# Editing a minibinder against an IclR family regulator

The target was an IclR family transcriptional regulator from Actinomycetes, possibly just one domain of it: MGDVHCMVVVDRLDSSHAVRTFHQIGDTSPLHATSVGRAVLTHLSRAEVDEVVAGGLKRFGDTTITDPDALRADLAEVRWHGYALNINQYRPGVCAVAAPILDEDGTPLAALAVSLPDSRLDTGRLPELGRQVAAAAQEITSRRLG

The starting design was a 66-residue minibinder: MTRTVEIRRPDSDEPVVVTLSDIDADFVEVAVLFSPRNVLYVPLHDDGDDTVIYVDGGNGRVVFRR

In silico complex, binder last:
């Protein structure tokens, strides 16, 4: 079965009926190319990150991170801010922000994400949305730690 | 508006409870990590149906199960 790492969508709340979505429950996505993936990848061990890099950083669009050094630099930013941004990196026209949900040992279990079409993207407001998602994810993590 | 997802681990009786609420965006989403060290299951809401996503990265499995 090899050393496959990916994210699996388990639930989704749609706040707009006008937006067509391609994410279905059970869909998988790569760790390096998605906000949910990089949100957890930055909390994985160095050996696990090396496994993901060794498996190849497939390009899904013009802005996908496909250089290992660029990925590691991005993961440091994600670790520092507590959230990952995805601007057209996996699907054209889709932007997302995600933050990790960790267990009591700091091991990543999941990621909480929000997404929107890039036509609604206000890059000046992305950091605030990132902080909001990170705060929500951290509340989930900390609620189990007492 | 709120919605709750439970992520259960086989060796723990305490689920991780994720609440999706109050974020101004088109979609709010939860995804779980599939990795060689993860065994998780997530009961899904359905009309009286116990559908579960089962993730067993050590055996390379992701299963939609009732």
């Amino acid at each position: 079965m090899g050393d496959v790492h990916c994210m699996v969508v388990v639930d989704r709340l749609d706040s707009s009926h006008a937006v067509r979505t391609f994410h279905q429950i059970g869909d998988t996505s790569p760790l390096h190319a998605t906000s949910v993936g990089r949100a957890v990848l930055t909390h994985l061990s160095r050996a696990e990150v090396d496994e993901v890099v060794a498996g190849g950083l497939k390009r899904f669009g013009d802005t996908t991170i496909t250089d290992p050094d660029a990925l590691r630099a991005d993961l440091a930013e994600v670790r520092w801010h507590g959230y990952a941004l995805n601007i057209n990196q996996y699907r054209p026209g889709v932007c997302a922000v995600a933050a990790p949900i960790l267990d009591e040992d700091g091991t990543p279990l999941a990621a909480l994400a929000v997404s929107l079409p890039d036509s609604r993207l206000d890059t000046g407001r992305l950091p605030e949305l990132g902080r909001q998602v990170a705060a929500a994810a951290q509340e989930i993590t900390s609620r189990r730690l007492g | 508006m709120t919605r709750t997802v439970e992520i259960r681990r086989p060796d723990s009786d305490e689920p991780v409870v994720v609440t999706l609420s109050d974020i101004d965006a088109d979609f709010v989403e939860v995804a779980v990590l599939f990795s060689p060290r993860n065994v998780l299951y997530v009961p899904l809401h359905d009309d009286g149906d116990d559908t579960v996503i089962y993730v067993d990265g050590g055996n390379g499995r992701v299963v939609f199960r009732r």

Let's begin with the site. The binder's third strand, D26 to V32, lay between two target strands and made backbone hydrogen bonds to both, around target V8 to L13 on one side and A111 to S115 on the other. Around this shared sheet, binder side chains met hydrophobic target residues such as V10, V114 and I140, and binder D26 formed a salt bridge with target R120.

All the structures and effects that follow came from calculation, and none from experiment.

## 1. Positions 18 and 44

The first step changed V to H at position 18 and L to W at position 44, and it was predicted to diminish binding. Binder V18 had rested against target I101 and I140, and binder L44 against target I25. The variant could not be placed reliably on the target. A polar ring in a greasy patch or an oversized tryptophan could have been responsible, and both edits were dropped.

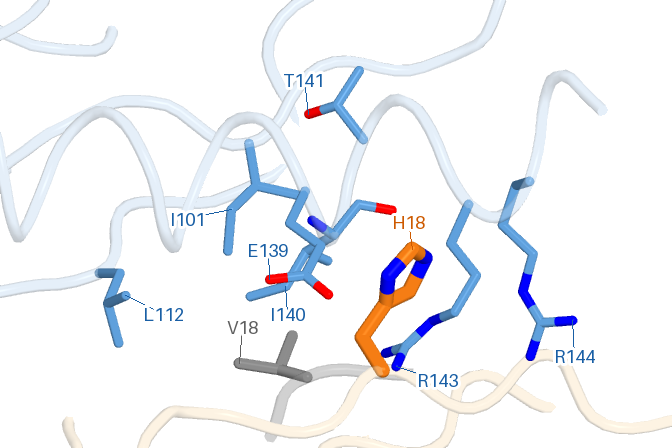
V to H at position 18, laid onto the earlier pose near target I101 and I140, with the old side chain gray, the new one orange and target residues blue. Each close-up shows one of several predicted models, with close polar atoms joined by dashes; the text follows the consensus of the predictions, so the two can differ.

## 2. Position 53

Changing I to Y at position 53 was predicted to be harmless, but no help. The isoleucine, on the binder's fifth strand, had touched target V10 and I25, while the tyrosine touched only I25. There seemed to be room for a ring, but the starting design stayed in place.

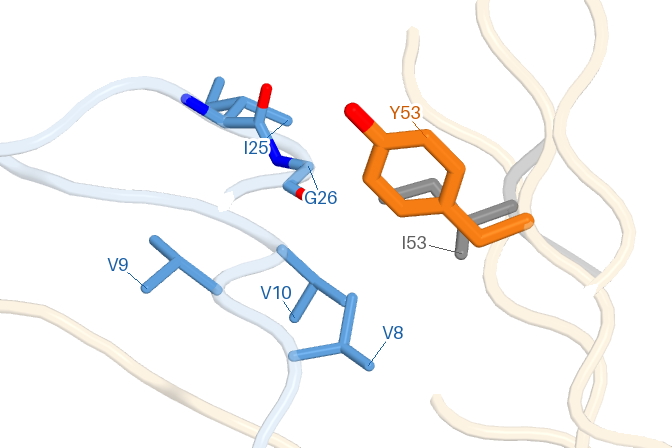
I to Y at position 53, with target V10 and I25.

## 3. Position 29

Next came E to S at position 29, which was expected to enhance affinity. The glutamate, in the middle of the binder's third strand, had contacted target V9 and hydrogen bonded to target H23. Serine gave those up, met target R12 and kept the backbone bond to target A113. Perhaps a small polar side chain fitted between the strands more easily than a long, charged one. This became the best design so far.

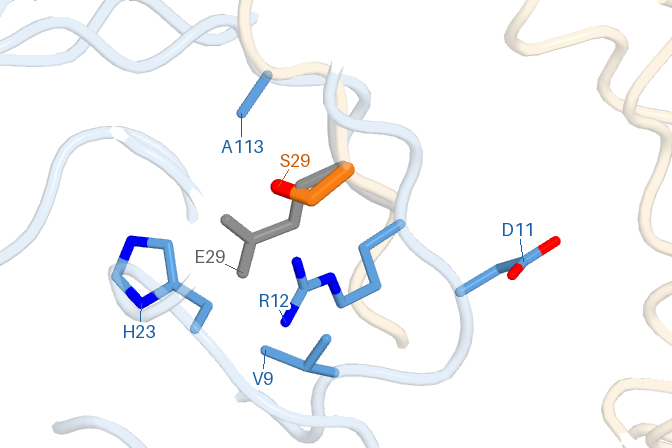
E to S at position 29, with target V9, R12, H23 and A113.

## 4. Position 28

With V to I at position 28, we had a poorer predicted binder. Isoleucine kept the backbone bond to target L13 and added contacts with target L13, L112 and V114. Nearby, however, binder I23 lost target L112 and binder A25 lost target V114. The extra methyl group may have displaced its neighbours, so more contact at one position did not make a better interface. Valine stayed.

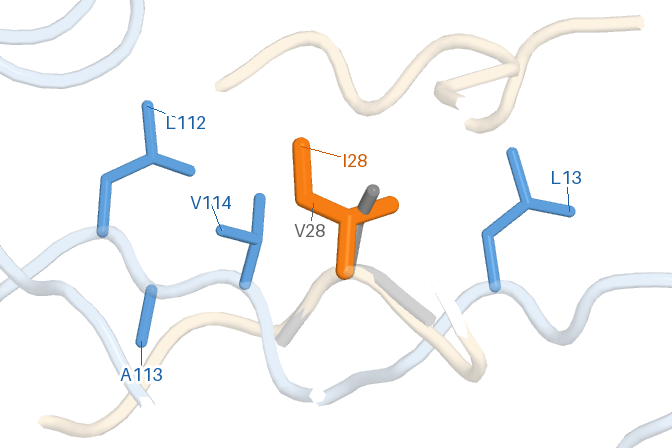
V to I at position 28, with target L13, L112 and V114.

## 5. Position 60

A G to W edit at position 60 was predicted to diminish binding sharply. The glycine, in the binder's sixth strand, had only grazed target M1, and the tryptophan variant had no dependable pose. So slight a contact explained little. Possibly the binder's own fold needed glycine's small size or flexibility, and the edit was discarded.

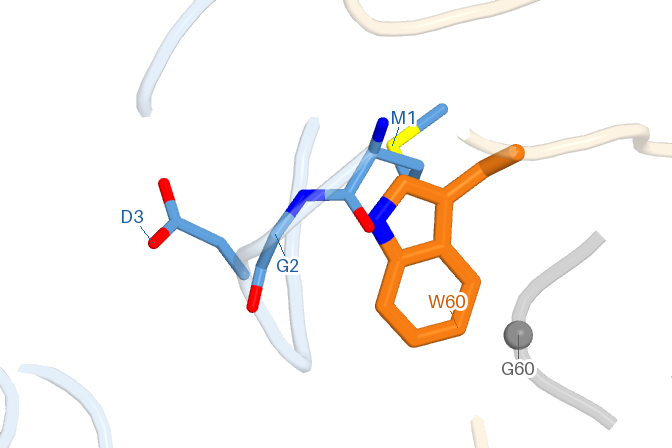
G to W at position 60, laid onto the earlier pose near target M1, G2 and D3.

## 6. Positions 27, 34 and 43

This step changed F to V at position 27, F to P at position 34 and P to S at position 43. Together they were predicted to boost binding.

Binder F27 had reached across target R12, D14, V19, F22 and H23. Valine, which favors strands, touched target L13 instead and kept the backbone bond to target S115. In the loop after that strand, binder F34 had contacted target M1, V4 and C6. Proline lost the backbone bond to C6 and only brushed the target. Position 43 made no lasting contact either way.

The whole pose also shifted. Binder I7 and R9 gained target L145, while the salt bridges from binder R3 to target D11 and binder R9 to target D103 disappeared. That reseating may have mattered more than any single side chain. All three edits went forward.

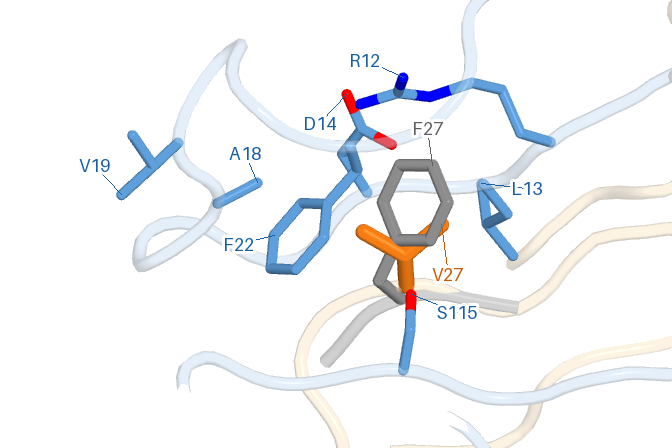
F to V at position 27, with target R12, L13, F22 and S115.

## 7. Positions 9 and 38

Two loop edits, R to L at position 9 and N to R at position 38, were expected to reduce affinity. Both original residues had hydrogen bonded to the target backbone, binder R9 at L145 and binder N38 at L109. The replacements still touched those residues but lost the bonds. A new salt bridge from binder R38 to target D103 apparently did not compensate, and neither edit was kept.

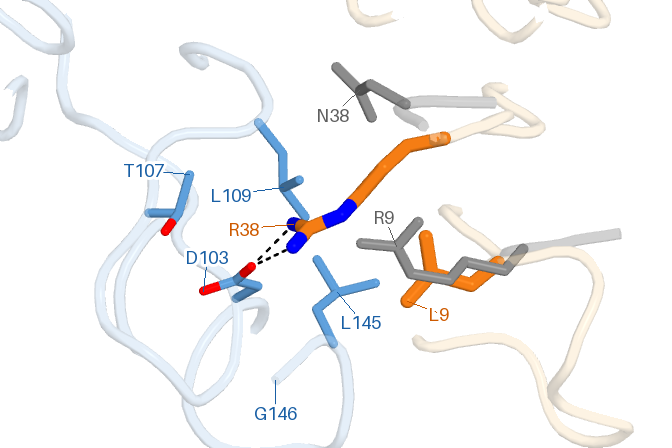
R to L at position 9 and N to R at position 38, with target D103, L109 and L145.

## 8. Positions 28, 29 and 32

Here the edits were V to Y at position 28, S to I at position 29 and V to W at position 32, giving a far poorer predicted binder. Binder V28 had sat lightly beside target L112 and V114, while binder S29 and V32 had made backbone bonds to target A113 and V8. No credible complex emerged afterwards. The combined bulk probably kept the strand from slotting in, and the set was dropped.

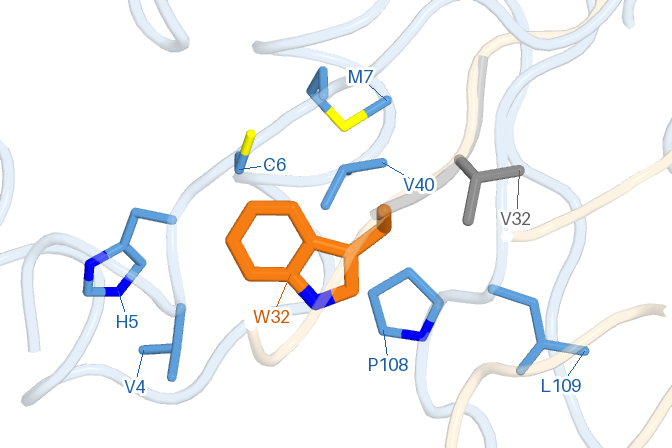
V to W at position 32, with target C6, M7, P108 and L109.

## 9. Positions 28 and 46

V to I at position 28 returned, now with D to E at position 46, and the pair was predicted to be very harmful. Binder I28 gained a backbone bond to target L13. Binder E46 also reached L13, from a loop where aspartate had made no stable contact. Elsewhere, binder I7 and V16 lost target L145, and binder L33 lost target P108. Local gains again came with losses, though the blame could not be divided. Both edits were set aside.

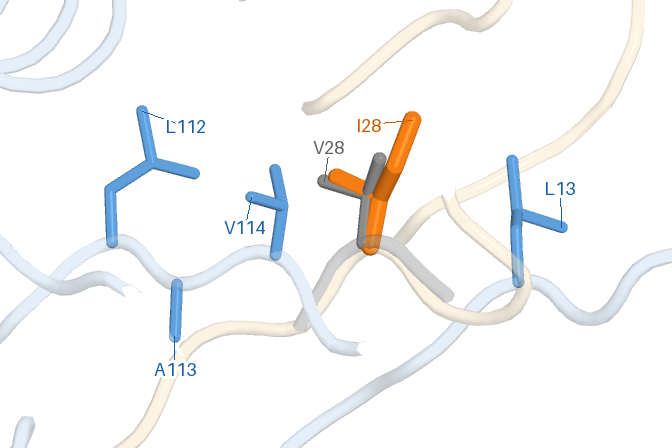
V to I at position 28, with target L13, L112, A113 and V114.

## 10. Position 16

Changing V to I at position 16 left predicted binding essentially unchanged. On the binder's second strand, either residue lay against target I140, R143 and L145. The patch seemed to accept a slightly larger aliphatic group without rewarding it, so valine remained.

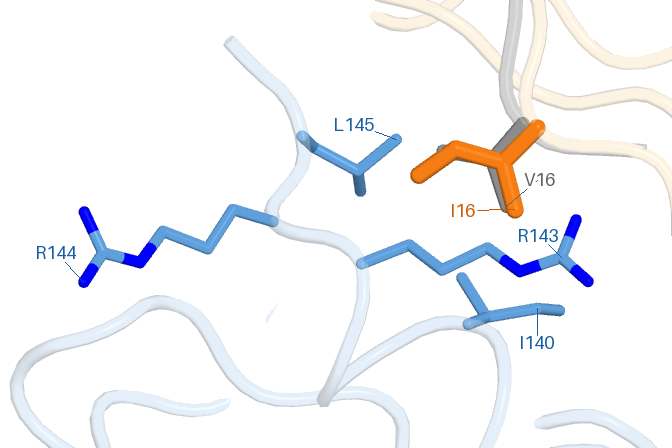
V to I at position 16, with target I140, R143 and L145.

## 11. Position 16

At the same site, V to W at position 16 was expected to reduce affinity. Tryptophan kept target I140 but traded R143 and L145 for R144. Binder I7 and R9 also lost target L145, and R9 ended up near the like charge of target R144. A large ring probably disturbed the target's tail where valine and isoleucine had both fitted. The edit was rejected.

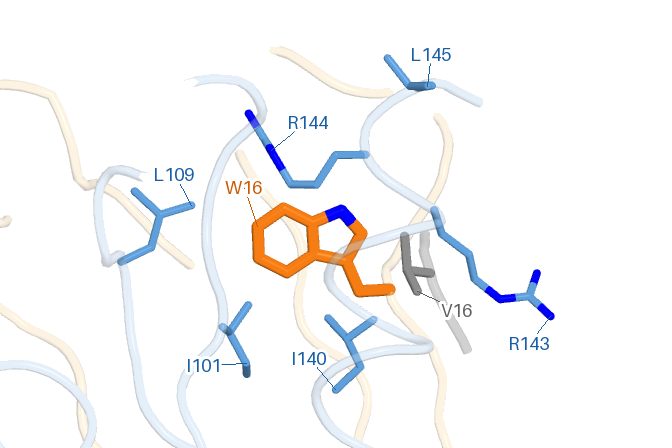
V to W at position 16, with target I140, R143, R144 and L145.

## 12. Position 34

Going back from P to F at position 34 was predicted to be harmful. Proline had skimmed target C6, M7 and V8. Phenylalanine skimmed target V4 and H5 without recovering its old backbone bond. These faint contacts did not explain the difference, but proline may have helped by stiffening the binder's loop. It stayed.

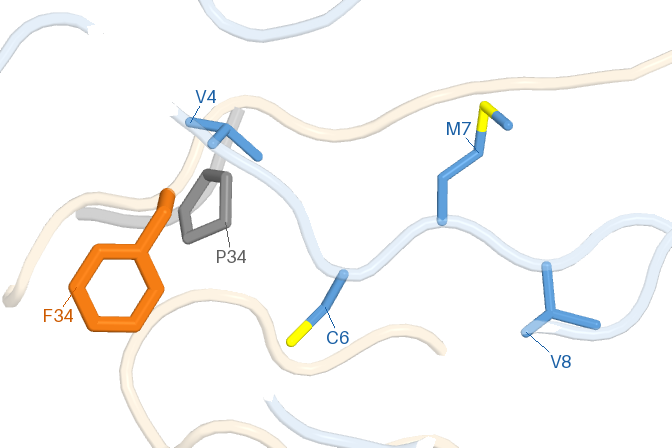
P to F at position 34, with target V4, C6, M7 and V8.

## 13. Positions 25 and 30

The combination of A to G at position 25 and V to Y at position 30 was predicted to diminish binding greatly. Binder A25 had leaned on target V114, and binder V30 had made a backbone bond to target V10. The variant found no convincing position on the target. Glycine could have loosened the loop, or tyrosine could have crowded the shared sheet. Neither was retained.

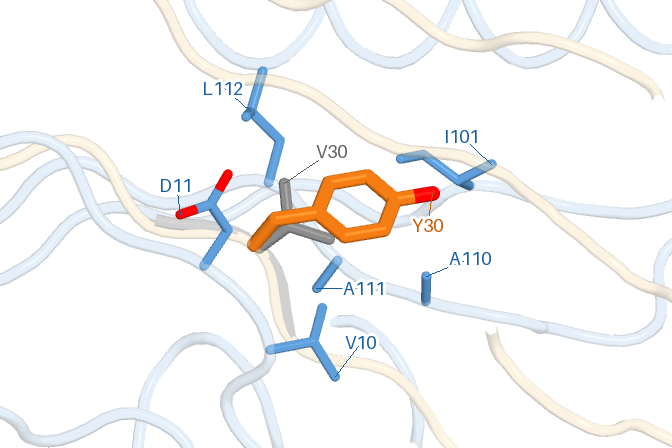
V to Y at position 30, with target V10, D11, A110 and L112.

## 14. Positions 30 and 31

Changing V to A at position 30 and A to M at position 31 produced a much poorer predicted binder. Both positions kept their backbone bonds, and binder A30 added one to target D11. Binder M31 extended beyond alanine's partners, target M7, V9 and V36, to reach V8 and H23. The contacts alone did not account for the loss. Methionine may have been cramped, or alanine may have left a gap, and the pair was dropped.

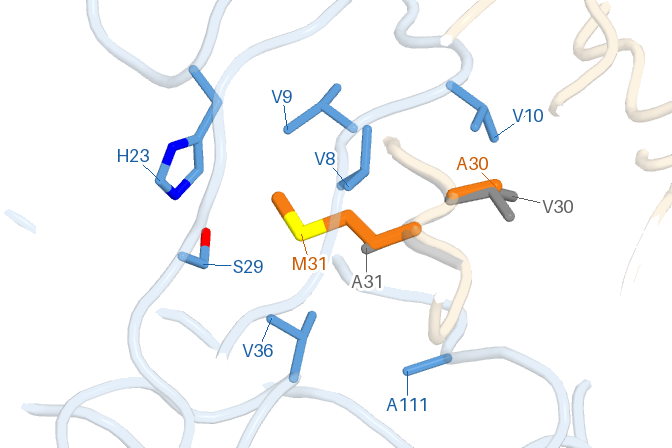
V to A at position 30 and A to M at position 31, with target V9, V10, H23 and V36.

## 15. Positions 35 and 53

S to R at position 35, together with I to Y at position 53, was predicted to be helpful. The serine, in a binder loop, had made no persistent contact, whereas arginine formed a salt bridge with E48 on a target helix. Binder Y53 touched target V10 as isoleucine had, and binder V55 gained target V8. The salt bridge was a plausible explanation, but tyrosine had been tested alone only in an earlier pose, so the credit stayed with the pair. This became the best design so far.

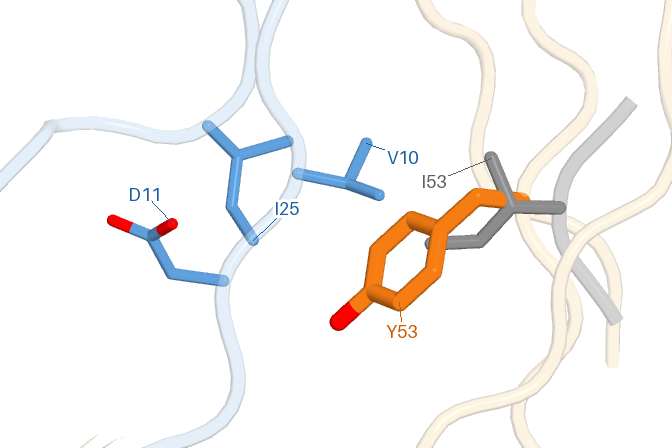
I to Y at position 53, with target V10, D11 and I25.

## 16. Position 32

Trimming V to A at position 32 was expected to reduce affinity. The backbone bond to target V8 survived, but binder V28 lost its backbone bond to target R12, and binder L44 lost target V10. New contacts elsewhere apparently did not make up for this. Valine's branched shape may have helped hold the strand in place, and it was kept.

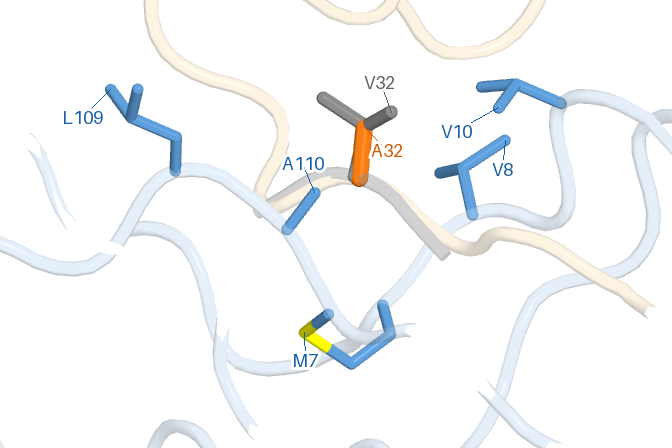
V to A at position 32, with target V8, V10 and A110.

## 17. Positions 26 and 32

This step changed D to S at position 26 and V to F at position 32, and it was predicted to diminish binding severely. Both positions kept their backbone bonds, but binder D26's salt bridge to target R120 became an ordinary hydrogen bond. Binder L33, V42 and V55 also lost target P108, V10 and V8, respectively. The missing charge, the bulky ring or both could have been responsible. Neither edit went forward.

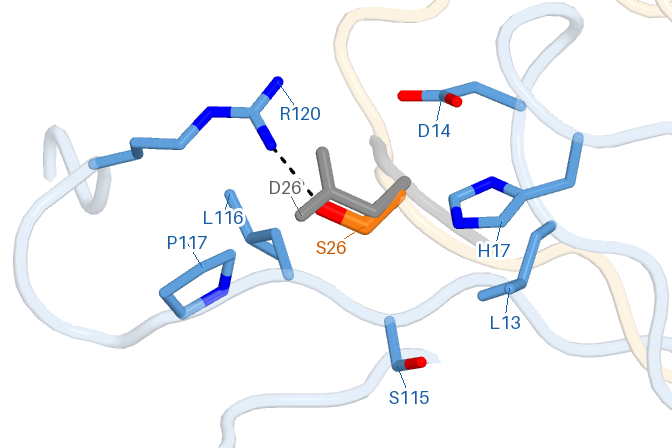
D to S at position 26, with target D14, S115 and R120.

## What this target wants from a binder

The best design overall came from step 15 and was a far better predicted binder than the start, with a confidently modelled interface. It carried V27, S29, P34, R35, S43 and Y53.

Its sequence was: MTRTVEIRRPDSDEPVVVTLSDIDADVVSVAVLPRPRNVLYVSLHDDGDDTVYYVDGGNGRVVFRR

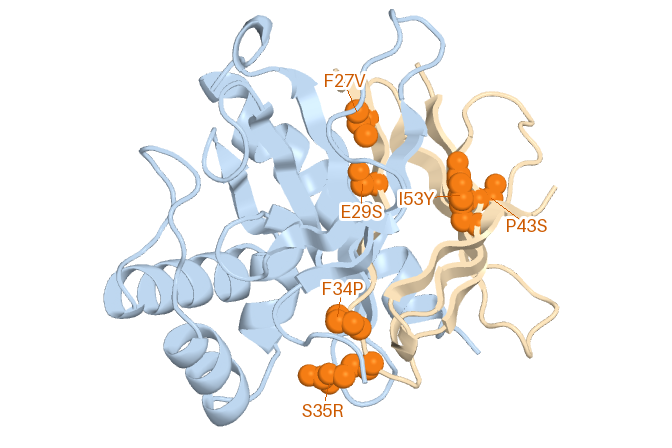
The final complex, with the target pale blue, the binder pale orange and the side chains that differ from the start as orange spheres.

So what should we take away? The predictions favored a binder strand, positions 26 to 32, whose backbone paired with both target strands and whose side chains stayed compact. Serine was preferred to glutamate at 29, valine to isoleucine at 28, and valine to alanine at 32. Valines at 27 and 30 and alanine at 31 completed the strand, although edits there were only tested in combination.

Around it, the predictions favored valine or isoleucine at binder position 16, against target I140 and L145, and proline at 34. The best design also kept hydrophobic V18 against target I140 and hydrogen bonded R9 to the backbone of target L145. Opposite charges anchored both ends of the strand, with binder D26 facing target R120 and binder R35 facing target E48, though neither was tested alone.

The things to avoid were extra bulk in the central strand, tryptophan at 16 or 60, and edits that won a local contact while unseating the rest of the interface.